# Replacements in a minibinder against a MarR family regulator

The target is a MarR family transcriptional regulator from the Rhizobium/Agrobacterium group.

Target sequence: MQTYFDAKLKAEGLTMARARALHFLVQPRTWTQAELADELDIERPSAVRLIDGMEAAGLVKRVPVPWDRRANHLELTNQAKPLLEIIDQLAQAGQTVLLEGIDDHDLEITLTVLSKIAKNAASNTGGLT

Starting binder sequence: GAREAVVEFAAEALENGPDRRSRRQALLILVGFLLIEDLLAEAERAESEEERERLREVARPIYEPVEWFFFAGPARVQRAFEALERRL

The predicted pose of the binder on its target:
Amino acid sequence: MQTYFDAKLKAEGLTMARARALHFLVQPRTWTQAELADELDIERPSAVRLIDGMEAAGLVKRVPVPWDRRANHLELTNQAKPLLEIIDQLAQAGQTVLLEGIDDHDLEITLTVLSKIAKNAASNTGGLT
Amino acid sequence: GAREAVVEFAAEALENGPDRRSRRQALLILVGFLLIEDLLAEAERAESEEERERLREVARPIYEPVEWFFFAGPARVQRAFEALERRL
Repeated sequence: MQTYFDAKLKAEGLTMARARALHFLVQPRTWTQAELADELDIERPSAVRLIDGMEAAGLVKRVPVPWDRRANHLELTNQAKPLLEIIDQLAQAGQTVLLEGIDDHDLEITLTVLSKIAKNAASNTGGLT
Repeated sequence: GAREAVVEFAAEALENGPDRRSRRQALLILVGFLLIEDLLAEAERAESEEERERLREVARPIYEPVEWFFFAGPARVQRAFEALERRL
């Protein structure tokens, strides 16, 4: 799969897999390899290879859990910060392109209406009634 | 299915998103998916290859900027968009 976003990431030395991992790892919580593999929906060996590559690139490190020597958590390094900024800038650019010329008021109404529609659809998908 | 995955993600993110940017991203994921899917479904019903390609050419510019957001969603949303991409 080759997309414009993949090409932009590749120019910065990133794959889509690494970009997704960085996105989750920056969240204010702890992550094990198993938890990250589950969130990325990849097999455990694939997650190990991804994390090994990111660790070798200096983007992430494995940190022992103080109360369980067998457990390691994943933490981003300072070297990940410039890449996170690039990912953020790409996301902002995409949003700007798609929302150009749309009044903020109309956008807020649309968000409210679509949120209600999505909520109604999710409730009925659950088989109620 | 792919549509359900996107709708479920969008519903949760629009309701519980931490800020305006996150909610706008969820909106764009939902709208982008539905527009592209509709254009591709219309292309599959088209009578000529010229008409099919014209419809795909309309869909591709929508897909490209939306792609920048769906990687931030769960894997099921990314797989839904990858399935659309294979049809483009």

All structures here are computed models, and all effects on binding are predicted from them, not measured.

## 1. E64V, F69T and F71D

With E64V, F69T and F71D, the candidate ranks worse than the starting design, which remains the template, the best design so far and the basis for the next candidate. In the template, binder E64 touches target Y4, binder F69 covers target A91, G94 and Q95, and binder F71 sits among target F5, M16, R20 and I87. The candidate cannot be placed reliably, perhaps because small polar side chains cannot substitute for the rings.

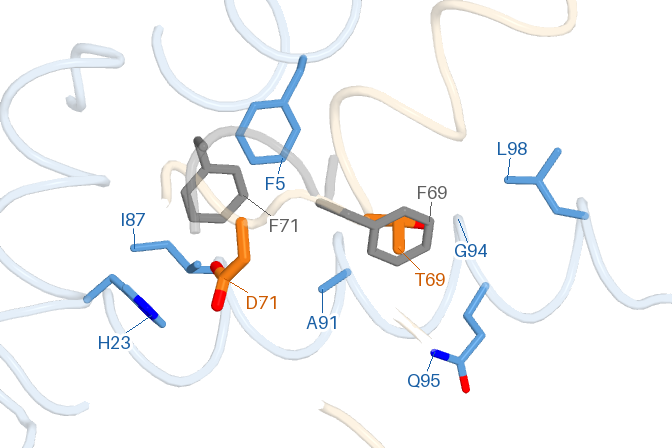
F71D and F69T laid onto the template's pose, with old side chains gray, new ones orange, and target residues including F5, I87 and A91 blue. The close-ups each come from a single predicted structure, whose polar contacts are dashed; a bond that most other predictions lack is treated as absent in the text.

## 2. L14H and F71D

Pairing L14H with F71D underperforms in silico. Binder L14, in helix 1, originally rests against target L114 and S115. Again no dependable binding mode emerges. Both replacements put polar groups at largely hydrophobic contacts, so either could be responsible.

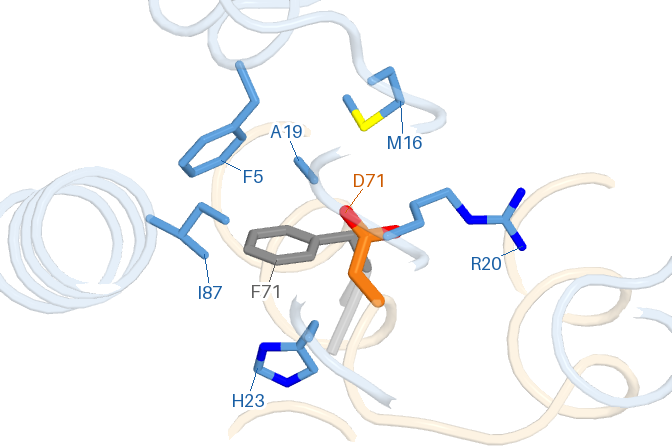
F71D among target F5, M16, R20 and I87.

## 3. R24F and F69R

R24F and F69R are predicted to diminish binding. Binder R24, in helix 2, forms a salt bridge with target D104 that phenylalanine cannot make, while F69R brings a charge toward target A91 and G94. The candidate's position is uncertain, so these are only possible causes.

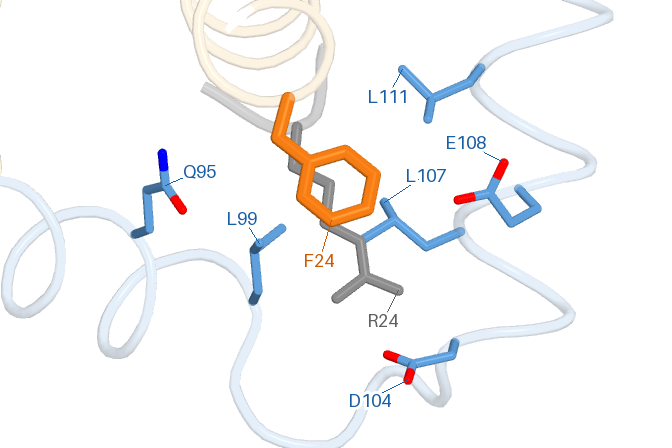
R24F near target L99, D104, L107 and E108.

## 4. L14I and Q78F

The candidate carrying L14I and Q78F ranks better and becomes the template. Binder I14 meets target L111 in place of L114 and S115. In helix 4, binder F78 gives up glutamine's hydrogen bond to target R20 but still lies against it, plausibly because rings pair well with arginine. Binder E15 also gains a hydrogen bond to target S115. Neither replacement can be credited alone.

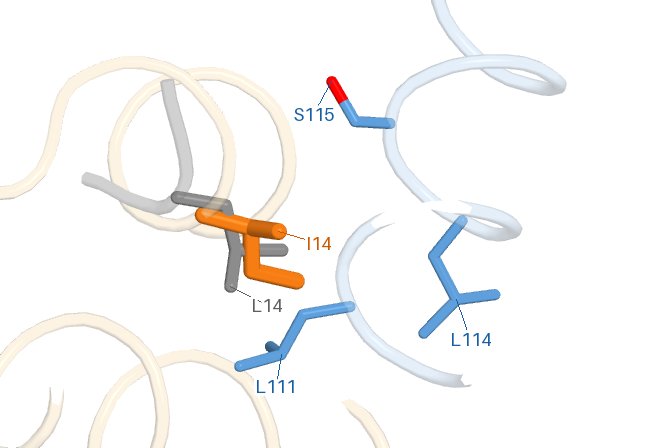
L14I beside target L111, L114 and S115.

## 5. R21Y and L28T

After R21Y and L28T, the design is predicted to bind more weakly. Binder Y21 leans on target Q92 and Q95 but lacks arginine's salt bridge to target D88. Binder L28 spans target Q95, L98 and L99, whereas threonine reaches only L98. Reduced hydrophobic coverage may therefore compound the lost charge pairing.

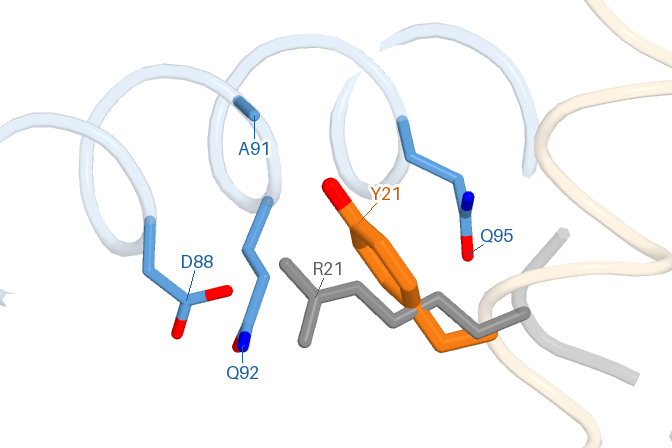
R21Y with target D88, Q92 and Q95.

## 6. R21N and R24G

Together, R21N and R24G rank worse. The binder loses the arginines that pair with target D88 and D104, and the model finds no trustworthy arrangement. Glycine may also loosen helix 2, and it has no side chain to lay against target L99 and L107.

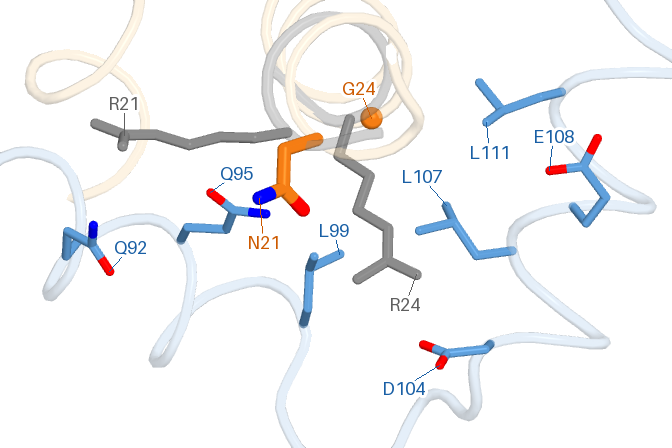
R24G and R21N near target Q95, L99, D104 and L107.

## 7. L27V, F71L and E85I

The combination of L27V, F71L and E85I underperforms the template in silico. Binder V27 keeps target L111 but exchanges T110 for L114. Binder L71 retains target M16 and its own backbone's hydrogen bond to target R20, but loses the ring's packing against that arginine. Binder position 85 hardly engages the target either way, so the smaller side chains at 27 and 71 seem likelier causes.

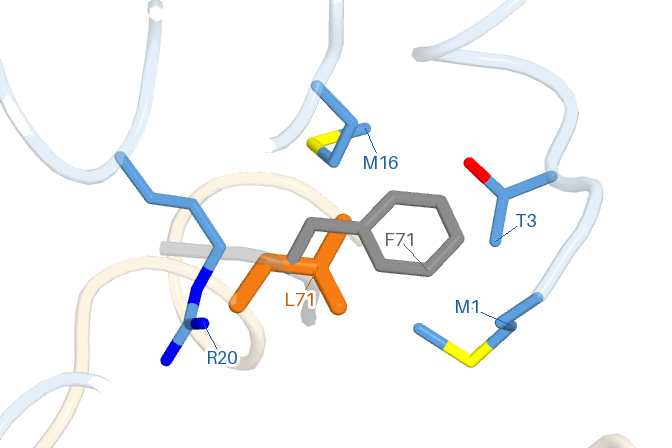
F71L with target M16 and R20.

## 8. Q25E and F69M

Q25E with F69M leaves predicted binding about the same, and the template stays. Binder position 25 only grazes target Q95, before and after. Binder M69 keeps target Q95 and trades A91 for G94, suggesting that a flexible hydrophobic chain can stand in for the ring.

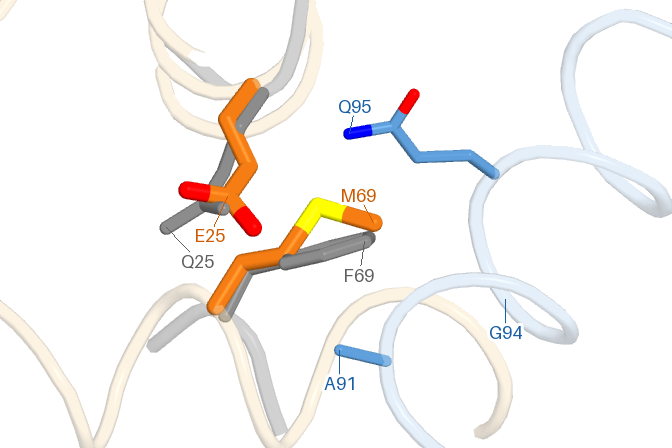
F69M and Q25E beside target A91, G94 and Q95.

## 9. R24E and F69M

A candidate with R24E and F69M ranks about level with the template and is not kept. Reversing the charge at binder position 24 removes the salt bridge to target D104, but the glutamate hydrogen-bonds to target Q95, as binder Q25 now does. These new bonds may offset the loss.

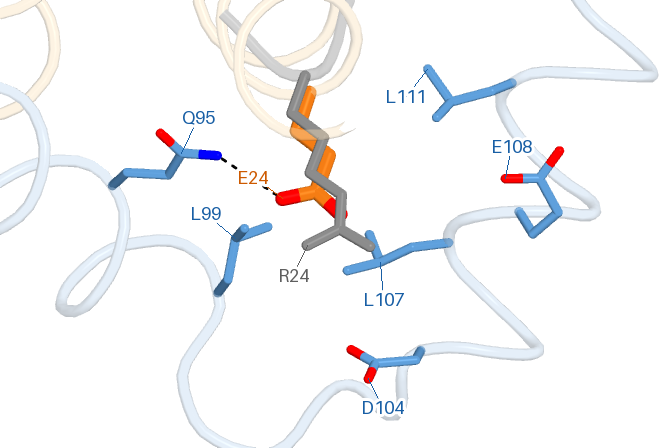
R24E near target Q95, L99 and D104.

## 10. R21W and L27I

Weaker binding is predicted for R21W plus L27I. Like tyrosine earlier, binder W21 contacts target Q92 and Q95 without pairing with D88. Binder I27 shifts from target T110 to L114, as valine does, and binder R23 loses its salt bridge to target E108. The added bulk apparently does not repay these changes.

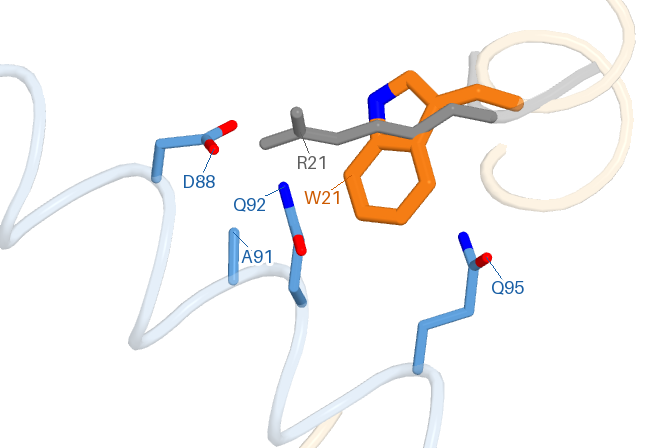
R21W with target D88, Q92 and Q95.

## 11. E15N and R20N

E15N and R20N make little difference to the ranking, and neither is carried forward. Binder N15 preserves the hydrogen bond to target S115 but not the salt bridge to K119, while binder N20 merely brushes target E108, arginine's former partner. These particular salt bridges seem dispensable.

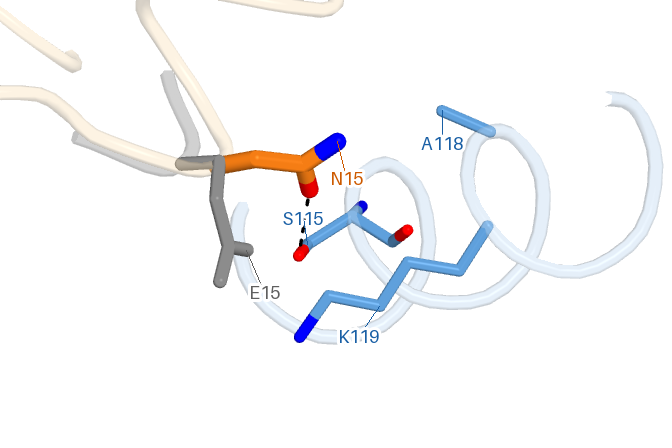
E15N beside target S115, A118 and K119.

## 12. R21Q and F69Y

With R21Q and F69Y, the candidate roughly matches the template in silico, so the template stands. Binder Q21 loses the salt bridge to target D88, while binder Y69 adds hydrogen bonding to the target backbone around A91. Either that compensates, or the bridge matters less than earlier candidates suggest.

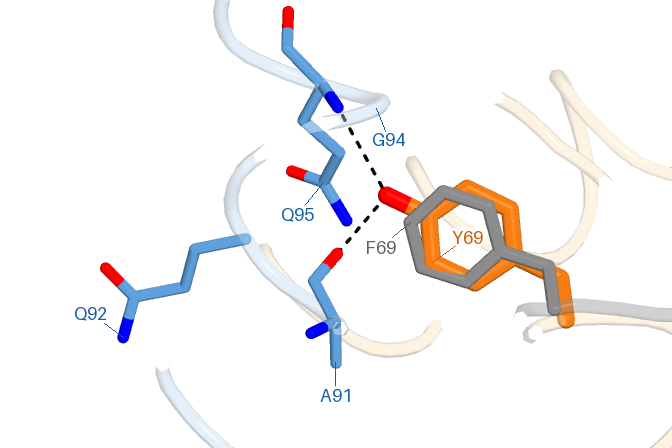
F69Y against target A91, G94 and Q95.

## 13. E15L, R21E and E85Q

E15L, R21E and E85Q are together predicted to diminish binding. Binder L15 cannot make glutamate's polar bonds to target S115 and K119. Binder E21 hydrogen-bonds to target Q95 but may be repelled by target D88, and binder Q85 finds no lasting partner. Hydrophobic contacts also lapse elsewhere, including binder I14 with target L111, so the cause may be shared.

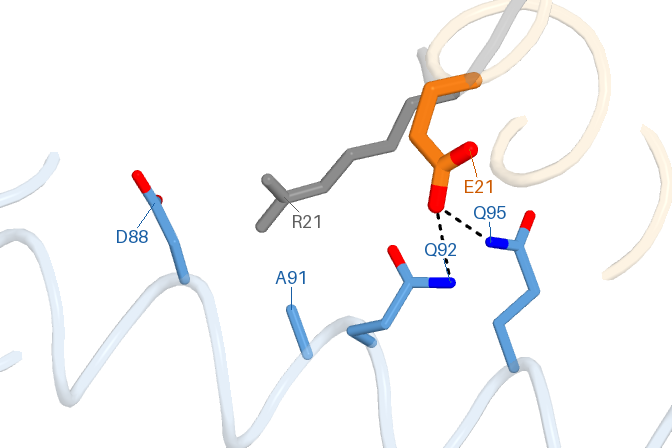
R21E with target D88, Q92 and Q95.

## 14. W68T and F71Y

W68T with F71Y outperforms the template in silico by a wide margin and takes its place. Previously, binder W68 in helix 3 occupies a pocket formed by target F5, M16, A19, R20, H23 and I87. Now binder Y71 fills it from the following loop, keeping its backbone hydrogen bond to target R20, while binder T68 lies against target F5, L90 and A91. The smaller residue plausibly makes room for the tyrosine, though neither replacement is tested alone.

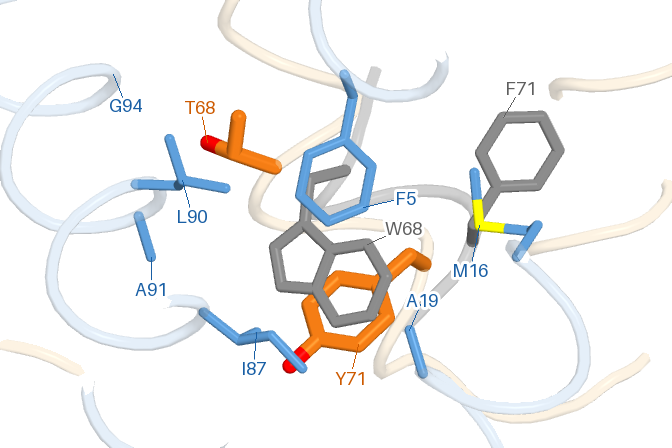
W68T and F71Y among target F5, M16, A19, I87 and L90.

## 15. R24E and G73V

R24E and G73V are predicted to boost binding, and both enter the template. Binder E24 exchanges salt bridges with target D104 and E108 for a hydrogen bond to Q95. Binder Q25 also bonds to target Q95, and binder R20 to the backbone of target D104. Much the same happens in candidate 9 without a gain, so G73V or the changed template may matter. Binder V73 simply keeps glycine's backbone bond to target R20; it might stiffen the loop, but its contacts offer no explanation.

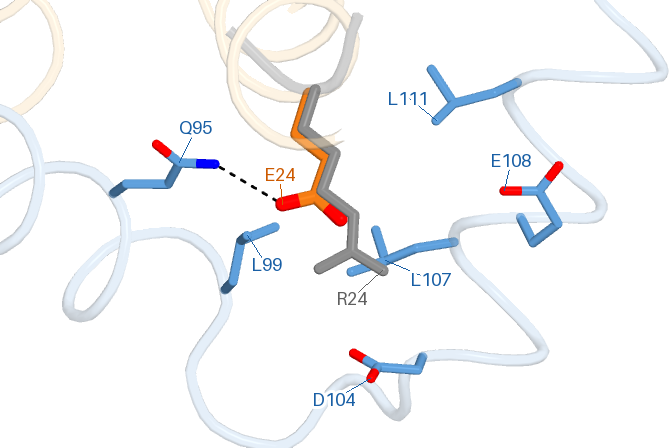
R24E near target Q95, D104 and E108.

## 16. E15R, F70L and E85K

Carrying E15R, F70L and E85K, the candidate is predicted to bind more tightly and becomes the template. Binder E15 has only glancing contacts by this stage, whereas arginine extends along target S115, A118 and K119. Binder L70 loses target M16 but keeps its backbone bond to target R20. Binder K85 forms a new salt bridge with target D6, an acid that also lies near binder E67. Positions 15 and 85 are thus plausible sources of the gain.

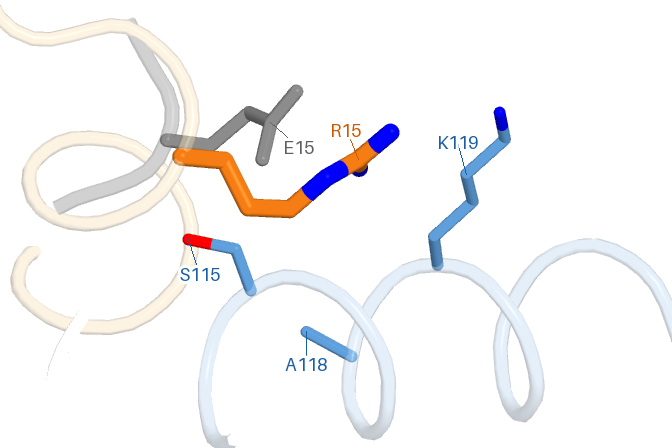
E15R beside target S115, A118 and K119.

## The final design

Candidate 16 is the overall best and ranks far better than the start, with a confidently modelled interface. It carries L14I, E15R, R24E, W68T, F70L, F71Y, G73V, Q78F and E85K.

Final binder sequence: GAREAVVEFAAEAIRNGPDRRSREQALLILVGFLLIEDLLAEAERAESEEERERLREVARPIYEPVETFLYAVPARVFRAFEALKRRL

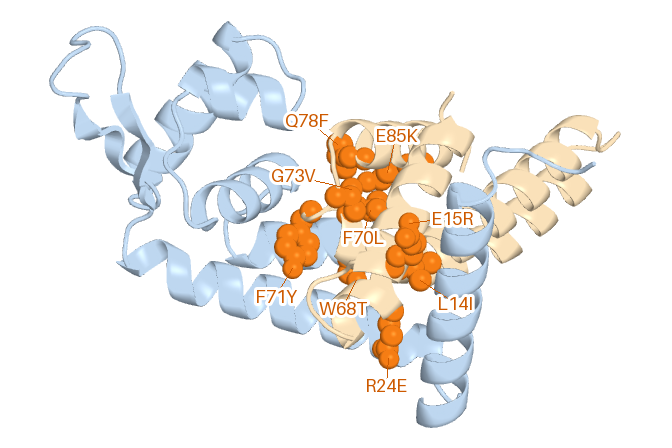
The final complex, with the target pale blue, the binder pale orange, and side chains that differ from the start as orange spheres.

## What this target wants from a binder

Since replacements always come in groups, preferences at single positions are inferences. Above all, the predictions favor an aromatic ring in the pocket around target A19, R20, H23 and I87, best supplied by binder Y71 alongside a small T68. Nearby, the binder's backbone at 70 and 73 hydrogen-bonds to target R20, and binder F78 rests against it.

Along target A91 to L99, they favor a large, mostly nonpolar residue at binder position 69 (phenylalanine, methionine or tyrosine) and leucine at 28. Binder I14 and L27 cover the hydrophobic patch at target L111.

Around these patches, the favored polar pairings are binder R21 with target D88, binder E24 and Q25 with target Q95, and binder K85 with target D6, while binder R15 adds reach. Not every salt bridge appears necessary, as binder positions 20 and 24 show.

The predictions disfavor combinations that put aspartate at binder position 71, threonine or arginine at 69, or glycine or phenylalanine at 24. The same holds for aromatic or acidic residues at 21, and for β-branched residues in place of the leucines at 27 and 28.